Researcher: The target is a bacterial peptidyl-prolyl cis-trans isomerase: MKTFVFAFLLVAFSACQNEPVVEIQTTLGNIQVELYSDKAPVTANNFLQLVEDSVYNNAEFYRTVRMNNQPHNQVKIEVIQGGLFADSLVDKIPTIPHETTQQTGIQHKNGVISMARNKPGSASSEFFICIGDQPALDYGGKRNPDGQGFAAFGKVIKGMDVVKQIQMQPDSGQYLVHPVKILNISRIK

The starting design is a 64-residue minibinder: MTLIERLQIVLKRAGYPGEPNAEVLSAREMSPKASLKSVKGTLYHLKVRTEAGEERINIFEEPR

Structure prediction before any mutation:
């Protein structure tokens, strides 16, 4: 009697990722963002829920940070920031727990989307997109004195040219003189 | 001087392209997120009247 051993297939499920993709439609063009819902579930799912609830239909990009408009900061960054802008609107959106870059493993690299906030745990609707690598925004980074960094949760996969166009718009003290309107944000994957 | 009158002067001094005749209709002081608080001064969200109608713009005023 001959015993034969079937080679059992070792299946490595290394790349079965179901990352949502959203499209930000602006008056300057469209930006597509992949959300890291597996790595940053609290932050990515909060953003996705706000998208599904059409919260951003009255949103705008309202802040630009360039190397030449930060005279009071030694630690320079480059981002654009968007969301609801008005405190009365932002204050109606529930805050989320802070997910650090140490917890998620997501670093602030070129095109990464992340949550703006005051204190850790105060993020809700306001977000920013990095232009170039921004390690000062990671956990332990020096841009914010609390050392907790910002909650990165996704990355631009198309439309970095639109992001840079928004960054170059005229500003007054980092605030866009004419905010760039967000027509909508919609899930496309 | 009222807030509106002061901000009308700030807007005119800034000389923003396409807005030389903008009239300040209203202003609201904004308290943006922490990454925005790295600058000294005050942010105002203005409603202005232009030849194209009413628009919203942002004007940052340096400390007085």
């Amino acid at each position: 009697m001959k015993t034969f051993v079937f080679a059992f297939l070792l299946v490595a499920f290394s790349a079965c990722q179901n990352e949502p993709v959203v499209e930000i439609q602006t008056t300057l063009g469209n930006i597509q963002v992949e959300l890291y819902s597996d790595k940053a579930p609290v932050t990515a799912n909060n953003f996705l829920q706000l998208v599904e609830d059409s919260v951003y239909n009255n949103a705008e990009f309202y802040r630009t940070v360039r190397m030449n408009n930060q005279p009071h900061n030694q630690v320079k960054i480059e981002v654009i920031q968007g969301g609801l802008f008005a405190d009365s609107l932002v204050d109606k959106i529930p805050t989320i727990p802070h997910e650090t870059t140490q917890q998620t493993g997501i670093q602030h690299k070129n095109g990464v989307i992340s949550m703006a906030r005051n204190k850790p745990g105060s993020a809700s609707s306001e977000f920013f997109i990095c232009i170039g690598d921004q390690p000062a925004l990671d956990y332990g980074g020096k841009r914010n004195p609390d050392g907790q960094g910002f909650a990165a949760f996704g990355k631009v996969i198309k439309g970095m040219d639109v992001v840079k166009q928004i960054q170059m718009q005229p500003d007054s003290g980092q605030y866009l003189v004419h905010p760039v309107k967000i027509l909508n944000i919609s899930r496309i994957k | 001087m009222t807030l509106i009158e002061r901000l009308q002067i700030v807007l005119k001094r800034a000389g923003y392209p396409g807005e030389p005749n903008a009239e300040v209709l209203s202003a609201r002081e904004m308290s943006p997120k922490a990454s925005l608080k790295s600058v000294k001064g005050t942010l105002y969200h203005l409603k202005v009247r232009t030849e194209a109608g009413e628009e919203r713009i942002n004007i940052f005023e340096e400390p007085r």

Where do they meet?

Modeller: The site is built largely from target loops and strands. N58, on the binder's third strand, hydrogen-bonds to the backbone of target L176 and V177, flanked by binder I57 and F60. L43, on the second strand, rests against target F85 and Y175, and a binder loop reaches toward target R117 and N73. All structures and outcomes here are computed predictions, not measurements.

Researcher: What happens with M30H and S35T?

Modeller: The ranking is essentially unchanged, so the starting design stays. H30 keeps methionine's contact with target F85, adds a hydrogen bond to its backbone and touches A86. T35 bonds through its backbone to target R63, which serine only grazed, but binder S38 loses its bond to target N73. The gains and loss may cancel.

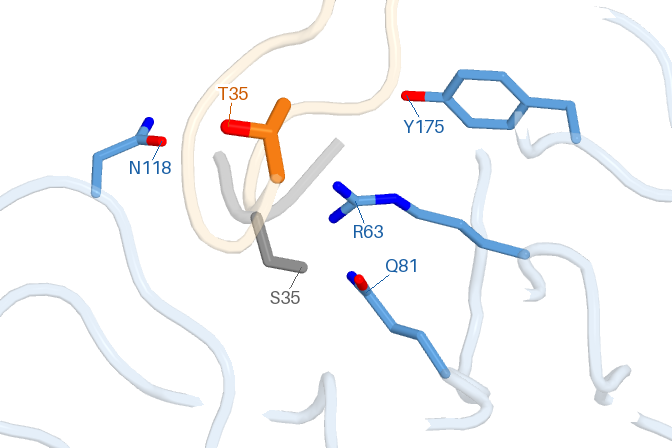
S35T near target R63, Q81, N118 and Y175, with the old binder laid onto the new pose; the old side chain is gray, the new orange and target residues blue. The close-ups each come from a single predicted structure, whose polar contacts are dashed; the text goes by what most predictions agree on, which may be fewer bonds.

Researcher: And K33W with N58M?

Modeller: The pair ranks worse. Binder K33 lay against target V90, and N58 bonded to the target backbone; the variant has no reliable placement. Methionine lacks asparagine's hydrogen-bonding amide, which may matter, but the bulky tryptophan could also be responsible.

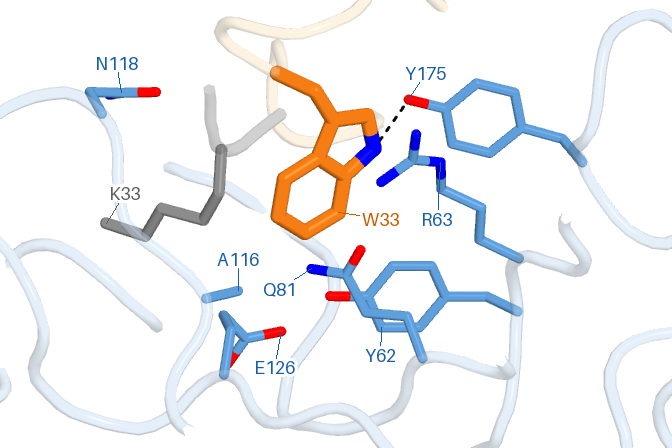
K33W among target residues including Y62, R63, Q81 and E126.

Researcher: What about L43Y alone?

Modeller: The calculation disfavors it. Leucine fitted against target F85 and Y175, and with tyrosine the pose is uncertain. A larger ring with a polar tip may not fit beside those aromatics.

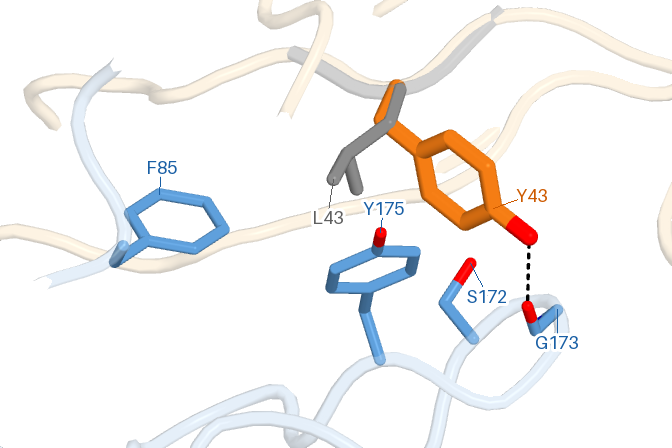
L43Y with target F85, S172, G173 and Y175.

Researcher: How does H45R, on the same strand, fare?

Modeller: It ranks better and becomes the best design so far. Histidine had no consistent partner, whereas arginine forms a salt bridge with target E60 and lies against F85. Its length and positive charge appear to suit an acid beside an aromatic ring.

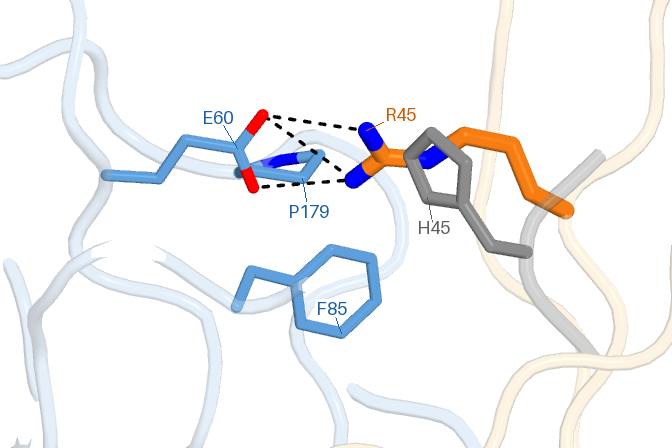
H45R with target E60, F85 and P179.

Researcher: What does N58E do on that background?

Modeller: The predicted effect is negative. The hydrogen bonds to target L176 and V177 disappear, and glutamate finds no stable contact. The pose shifts, pairing binder R28 with target E60 but bringing binder E29 near the like-charged target D87. Unlike asparagine, a charged glutamate side chain cannot donate a hydrogen bond, which may loosen the strand.

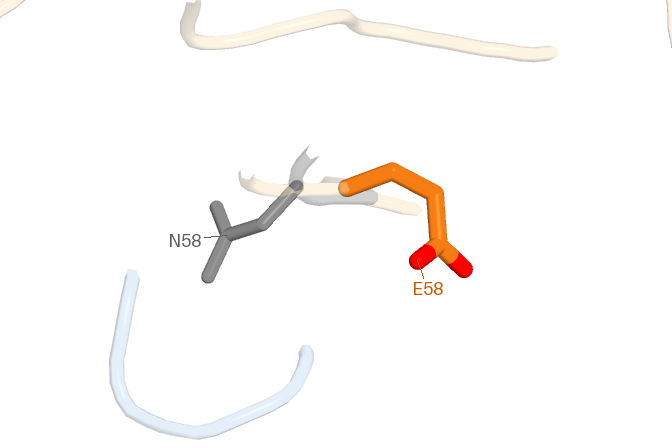
N58E, with the old binder laid onto the new pose and no target residue near enough to draw.

Researcher: And S35A with N58H?

Modeller: That ranks far worse. In the best design so far, binder S35 bonds to the backbone of target R117, and N58 to that of L176 and V177. The variant cannot be placed with confidence, so neither mutation can be singled out.

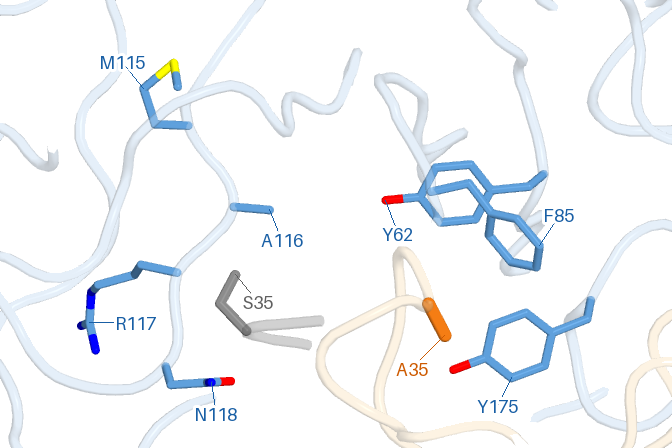
S35A laid onto the earlier pose, near target A116, R117 and N118.

Researcher: What about P20E with S35V?

Modeller: This step is favored, and both mutations carry forward. Valine trades serine's bonds to target R117 for a backbone bond to R63 and packing against I77, A116, F128 and F150. Filling that hydrophobic pocket is a plausible reason, since binder position 20 has no lasting contact either way, though neither mutation is tested alone.

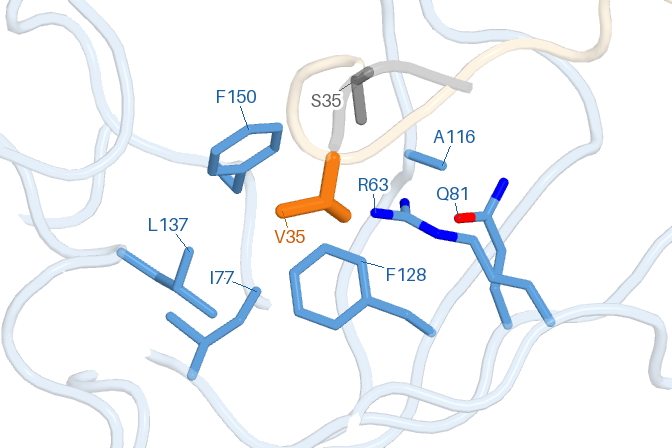
S35V with target R63, I77, A116, F128 and F150.

Researcher: How do V39S and L43Y do?

Modeller: They are strongly disfavored. Serine gives up valine's faint contact with target H72. Y43 retains target Y175 but loses F85, and binder F60 comes away from Y175. This fits the idea that tyrosine disturbs the aromatic patch.

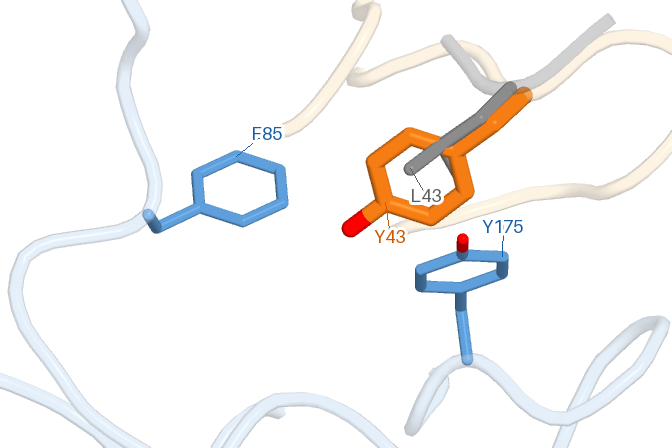
L43Y beside target F85 and Y175.

Researcher: And M30L with A34Q?

Modeller: They rank worse. L30 keeps target F85 but loses A86. Where alanine only brushed the surface, Q34 hydrogen-bonds to target Q81, S122, S124 and E126, while binder S38 loses its bond to target N73. The contacts do not readily explain the result: added hydrogen bonds need not improve a design.

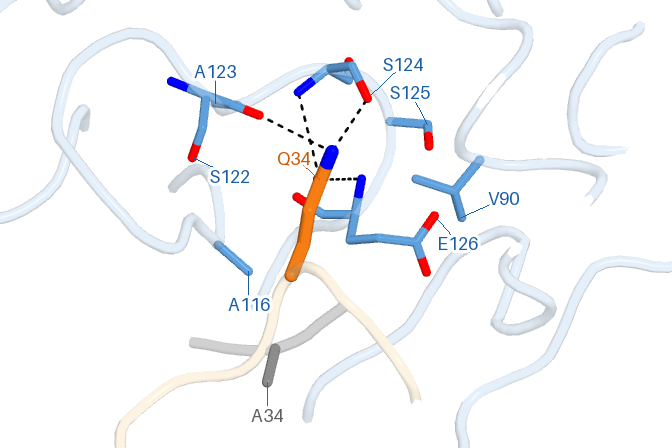
A34Q near target A116, S122, S124 and E126, with the old binder laid onto the new pose.

Researcher: What comes of E19K with L43G?

Modeller: The predicted effect is negative. K19 keeps glutamate's hydrogen bond to target H178 but not its packing. Glycine, having no side chain, loses target F85 and scarcely reaches Y175. Lost packing at either position could account for it.

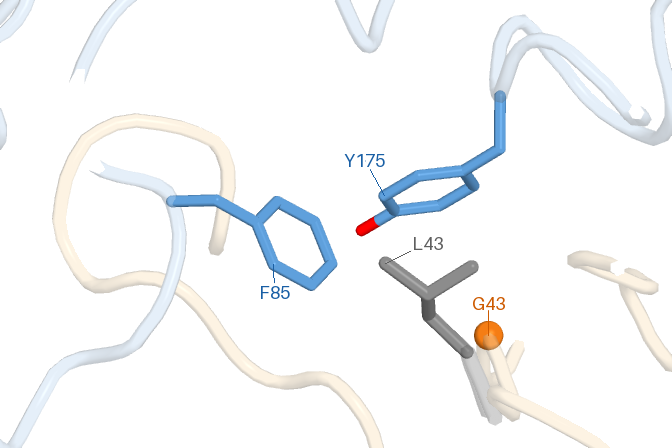
L43G with target F85 and Y175.

Researcher: And R45F with I57Q?

Modeller: They rank far worse, with no dependable pose. Phenylalanine cannot make arginine's salt bridge to target E60, and glutamine puts a polar group where isoleucine met target V177 and H178. Either may contribute.

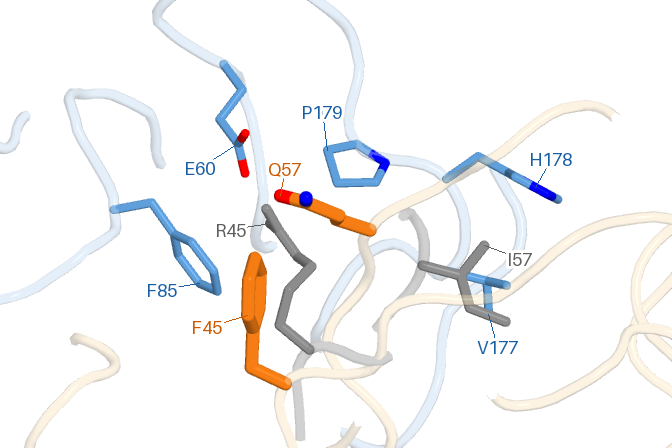
R45F and I57Q laid onto the earlier pose, with target E60, F85, V177, H178 and P179.

Researcher: What about P32W and S38Q in the loop?

Modeller: The calculation disfavors them. Proline nestled against target Y62, F85 and Y175, whereas W32 only makes a backbone bond to D87, which binder S31 now also bonds to. Q38 loses serine's bond to target N73. The compact proline ring may fit these aromatics better.

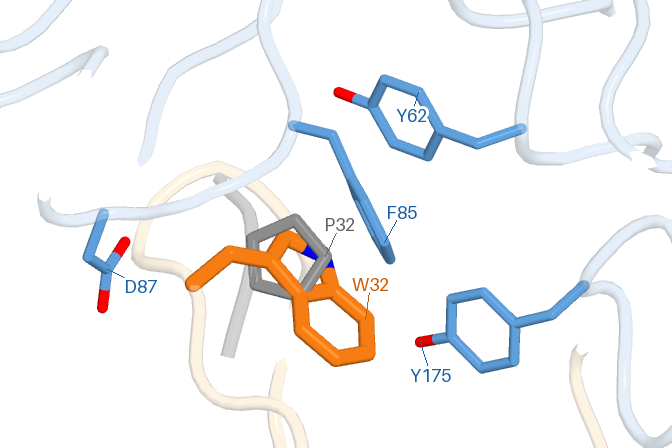
P32W with target Y62, F85, D87 and Y175.

Researcher: How does E19L with I59L fare?

Modeller: It ranks far better and becomes the best design so far. L19 still lies against target H178, without glutamate's hydrogen bond, and position 59 only skims target S172 before and after. Elsewhere, binder E55 gains a bond to target H178, binder K37 a backbone bond to target R63, and binder N58 a contact with target Y175. Binder S38 and I57 lose target N73 and H178, respectively. The benefit may be indirect, as the mutated residues' own contacts do not explain its size.

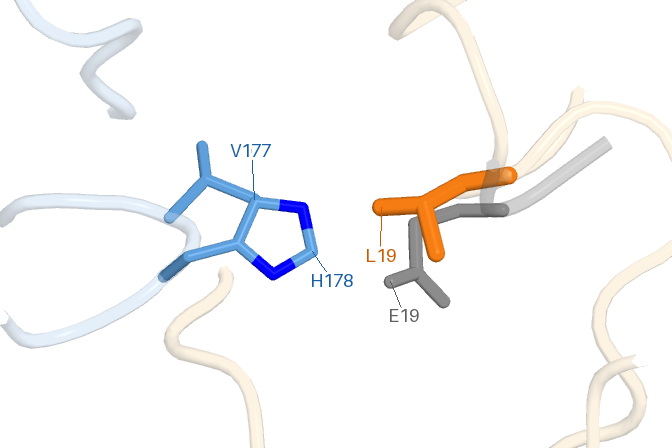
E19L beside target V177 and H178.

Researcher: From there, what do L19Q and S31H do?

Modeller: They rank worse. Glutamine hardly meets target H178, where leucine packed, and position 31 stays at the fringe of target D87. Binder L36 and K37 lose their backbone bonds to target R63, and binder Y16 its bond to target D171. Position 19 may prefer a nonpolar side chain, though H31 could share the blame.

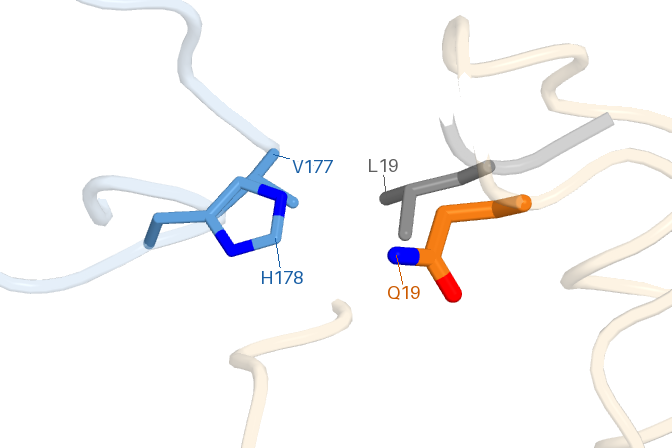
L19Q with target V177 and H178.

Researcher: And Y16L with P32E?

Modeller: This step is disfavored. L16 keeps target V177 but loses tyrosine's packing and hydrogen bond with D171. E32 bonds to target Y62 and Q81, giving up proline's contacts with F85 and Y175. The new polar bonds may not repay those losses.

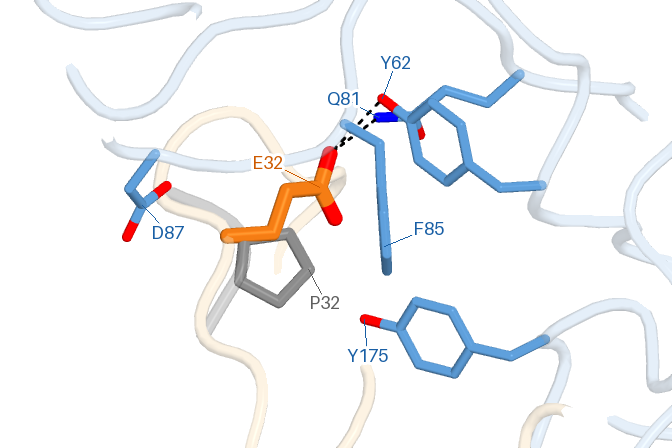
P32E with target Y62, Q81, F85, D87 and Y175.

Researcher: What about L43Y with L59S?

Modeller: The predicted effect is strongly negative. Position 43 again loses target F85, and binder F60 again loses target Y175. S59, like leucine, only grazes target S172. The repeated pattern points to tyrosine, although serine may add to the cost.

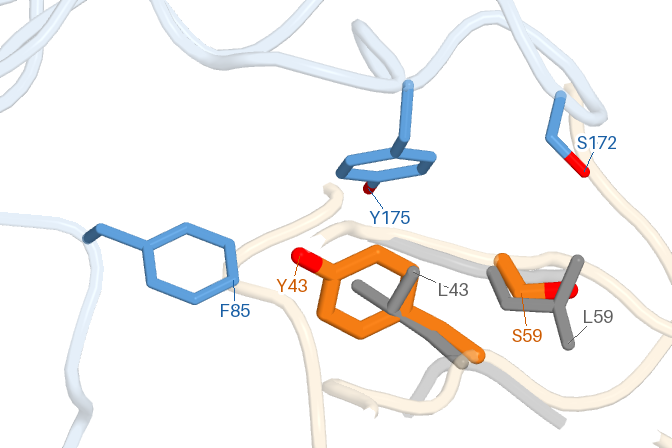
L43Y and L59S with target F85, S172 and Y175.

Researcher: And L43I with N58E?

Modeller: The pair ranks far worse, and its pose is unresolved. It alters both the leucine against target F85 and Y175 and the asparagine bonded to target L176 and V177. N58E is already disfavored alone, so isoleucine's own effect is unclear.

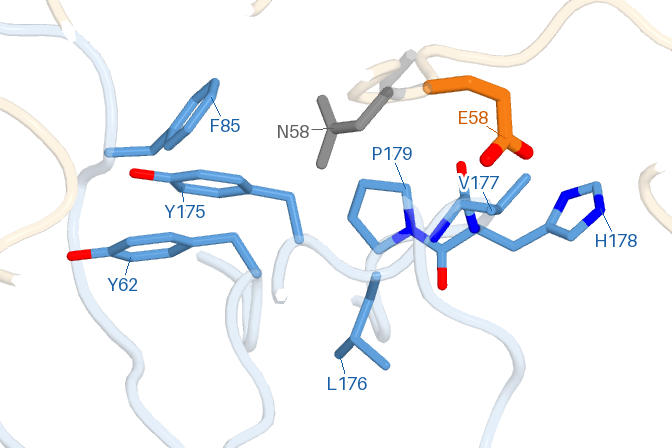
N58E laid onto the earlier pose, near target Y175, L176, V177 and H178.

Researcher: How do M30Q and A34P fare?

Modeller: They rank worse. Q30 holds target F85 but loses A86. P34 touches target R117 and N118 but lacks alanine's backbone bond to Q81, and binder L36 and K37 lose theirs to target R63. Proline has no backbone NH and restricts the chain, which may distort this loop.

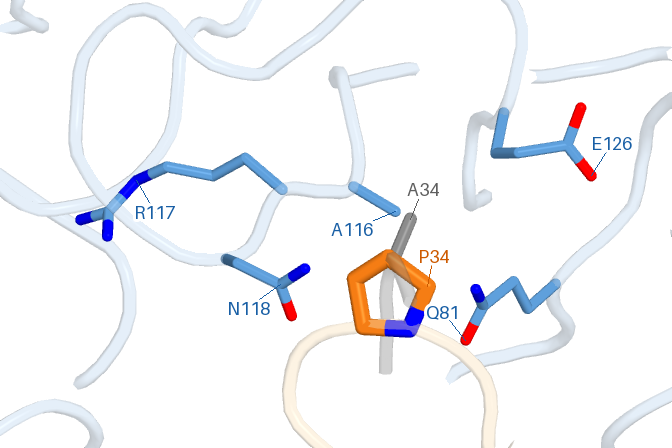
A34P with target Q81, A116, R117, N118 and E126.

Researcher: Which design ranks best overall?

Modeller: The one carrying E19L, P20E, S35V, H45R and I59L: MTLIERLQIVLKRAGYPGLENAEVLSAREMSPKAVLKSVKGTLYRLKVRTEAGEERINLFEEPR

It ranks far better than the start, and its interface is predicted with confidence.

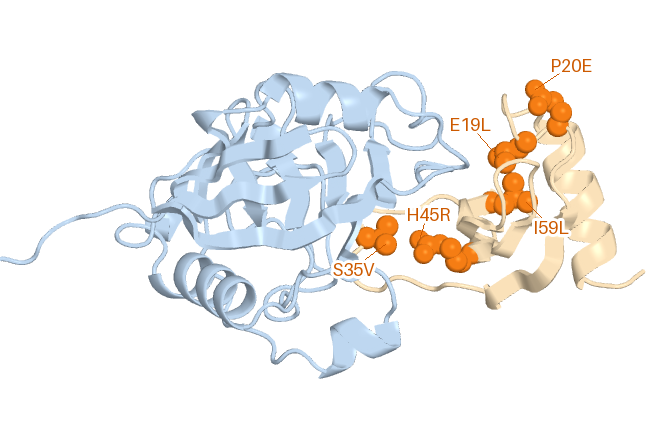
The whole final complex, with the target pale blue, the binder pale orange and side chains that differ from the start as orange spheres.

Researcher: So what does this target want from a binder?

Modeller: The predictions favor nonpolar packing around target F85 and Y175, supplied by binder M30, P32, L43 and F60, with a long positive side chain at binder position 45 reaching target E60. They favor asparagine at 58 for bonding to the backbone of target L176 and V177. Nearby, binder Y16 bonds to target D171, while the nonpolar binder I57 and L19 cover target V177 and H178.

In the binder loop, they favor a small A34, backbone bonds to target Q81 and R63, and an aliphatic side chain against target I77, F128 and F150. Binder V35 fills that pocket when introduced, but L36 occupies it in the final model.

They disfavor tyrosine at 43 and glutamate at 58, each tested alone. Every other variant replacing L43, N58, P32 or A34 also ranks worse, though those come from paired mutations. Extra polar contacts gained at the expense of existing packing tend not to be favored.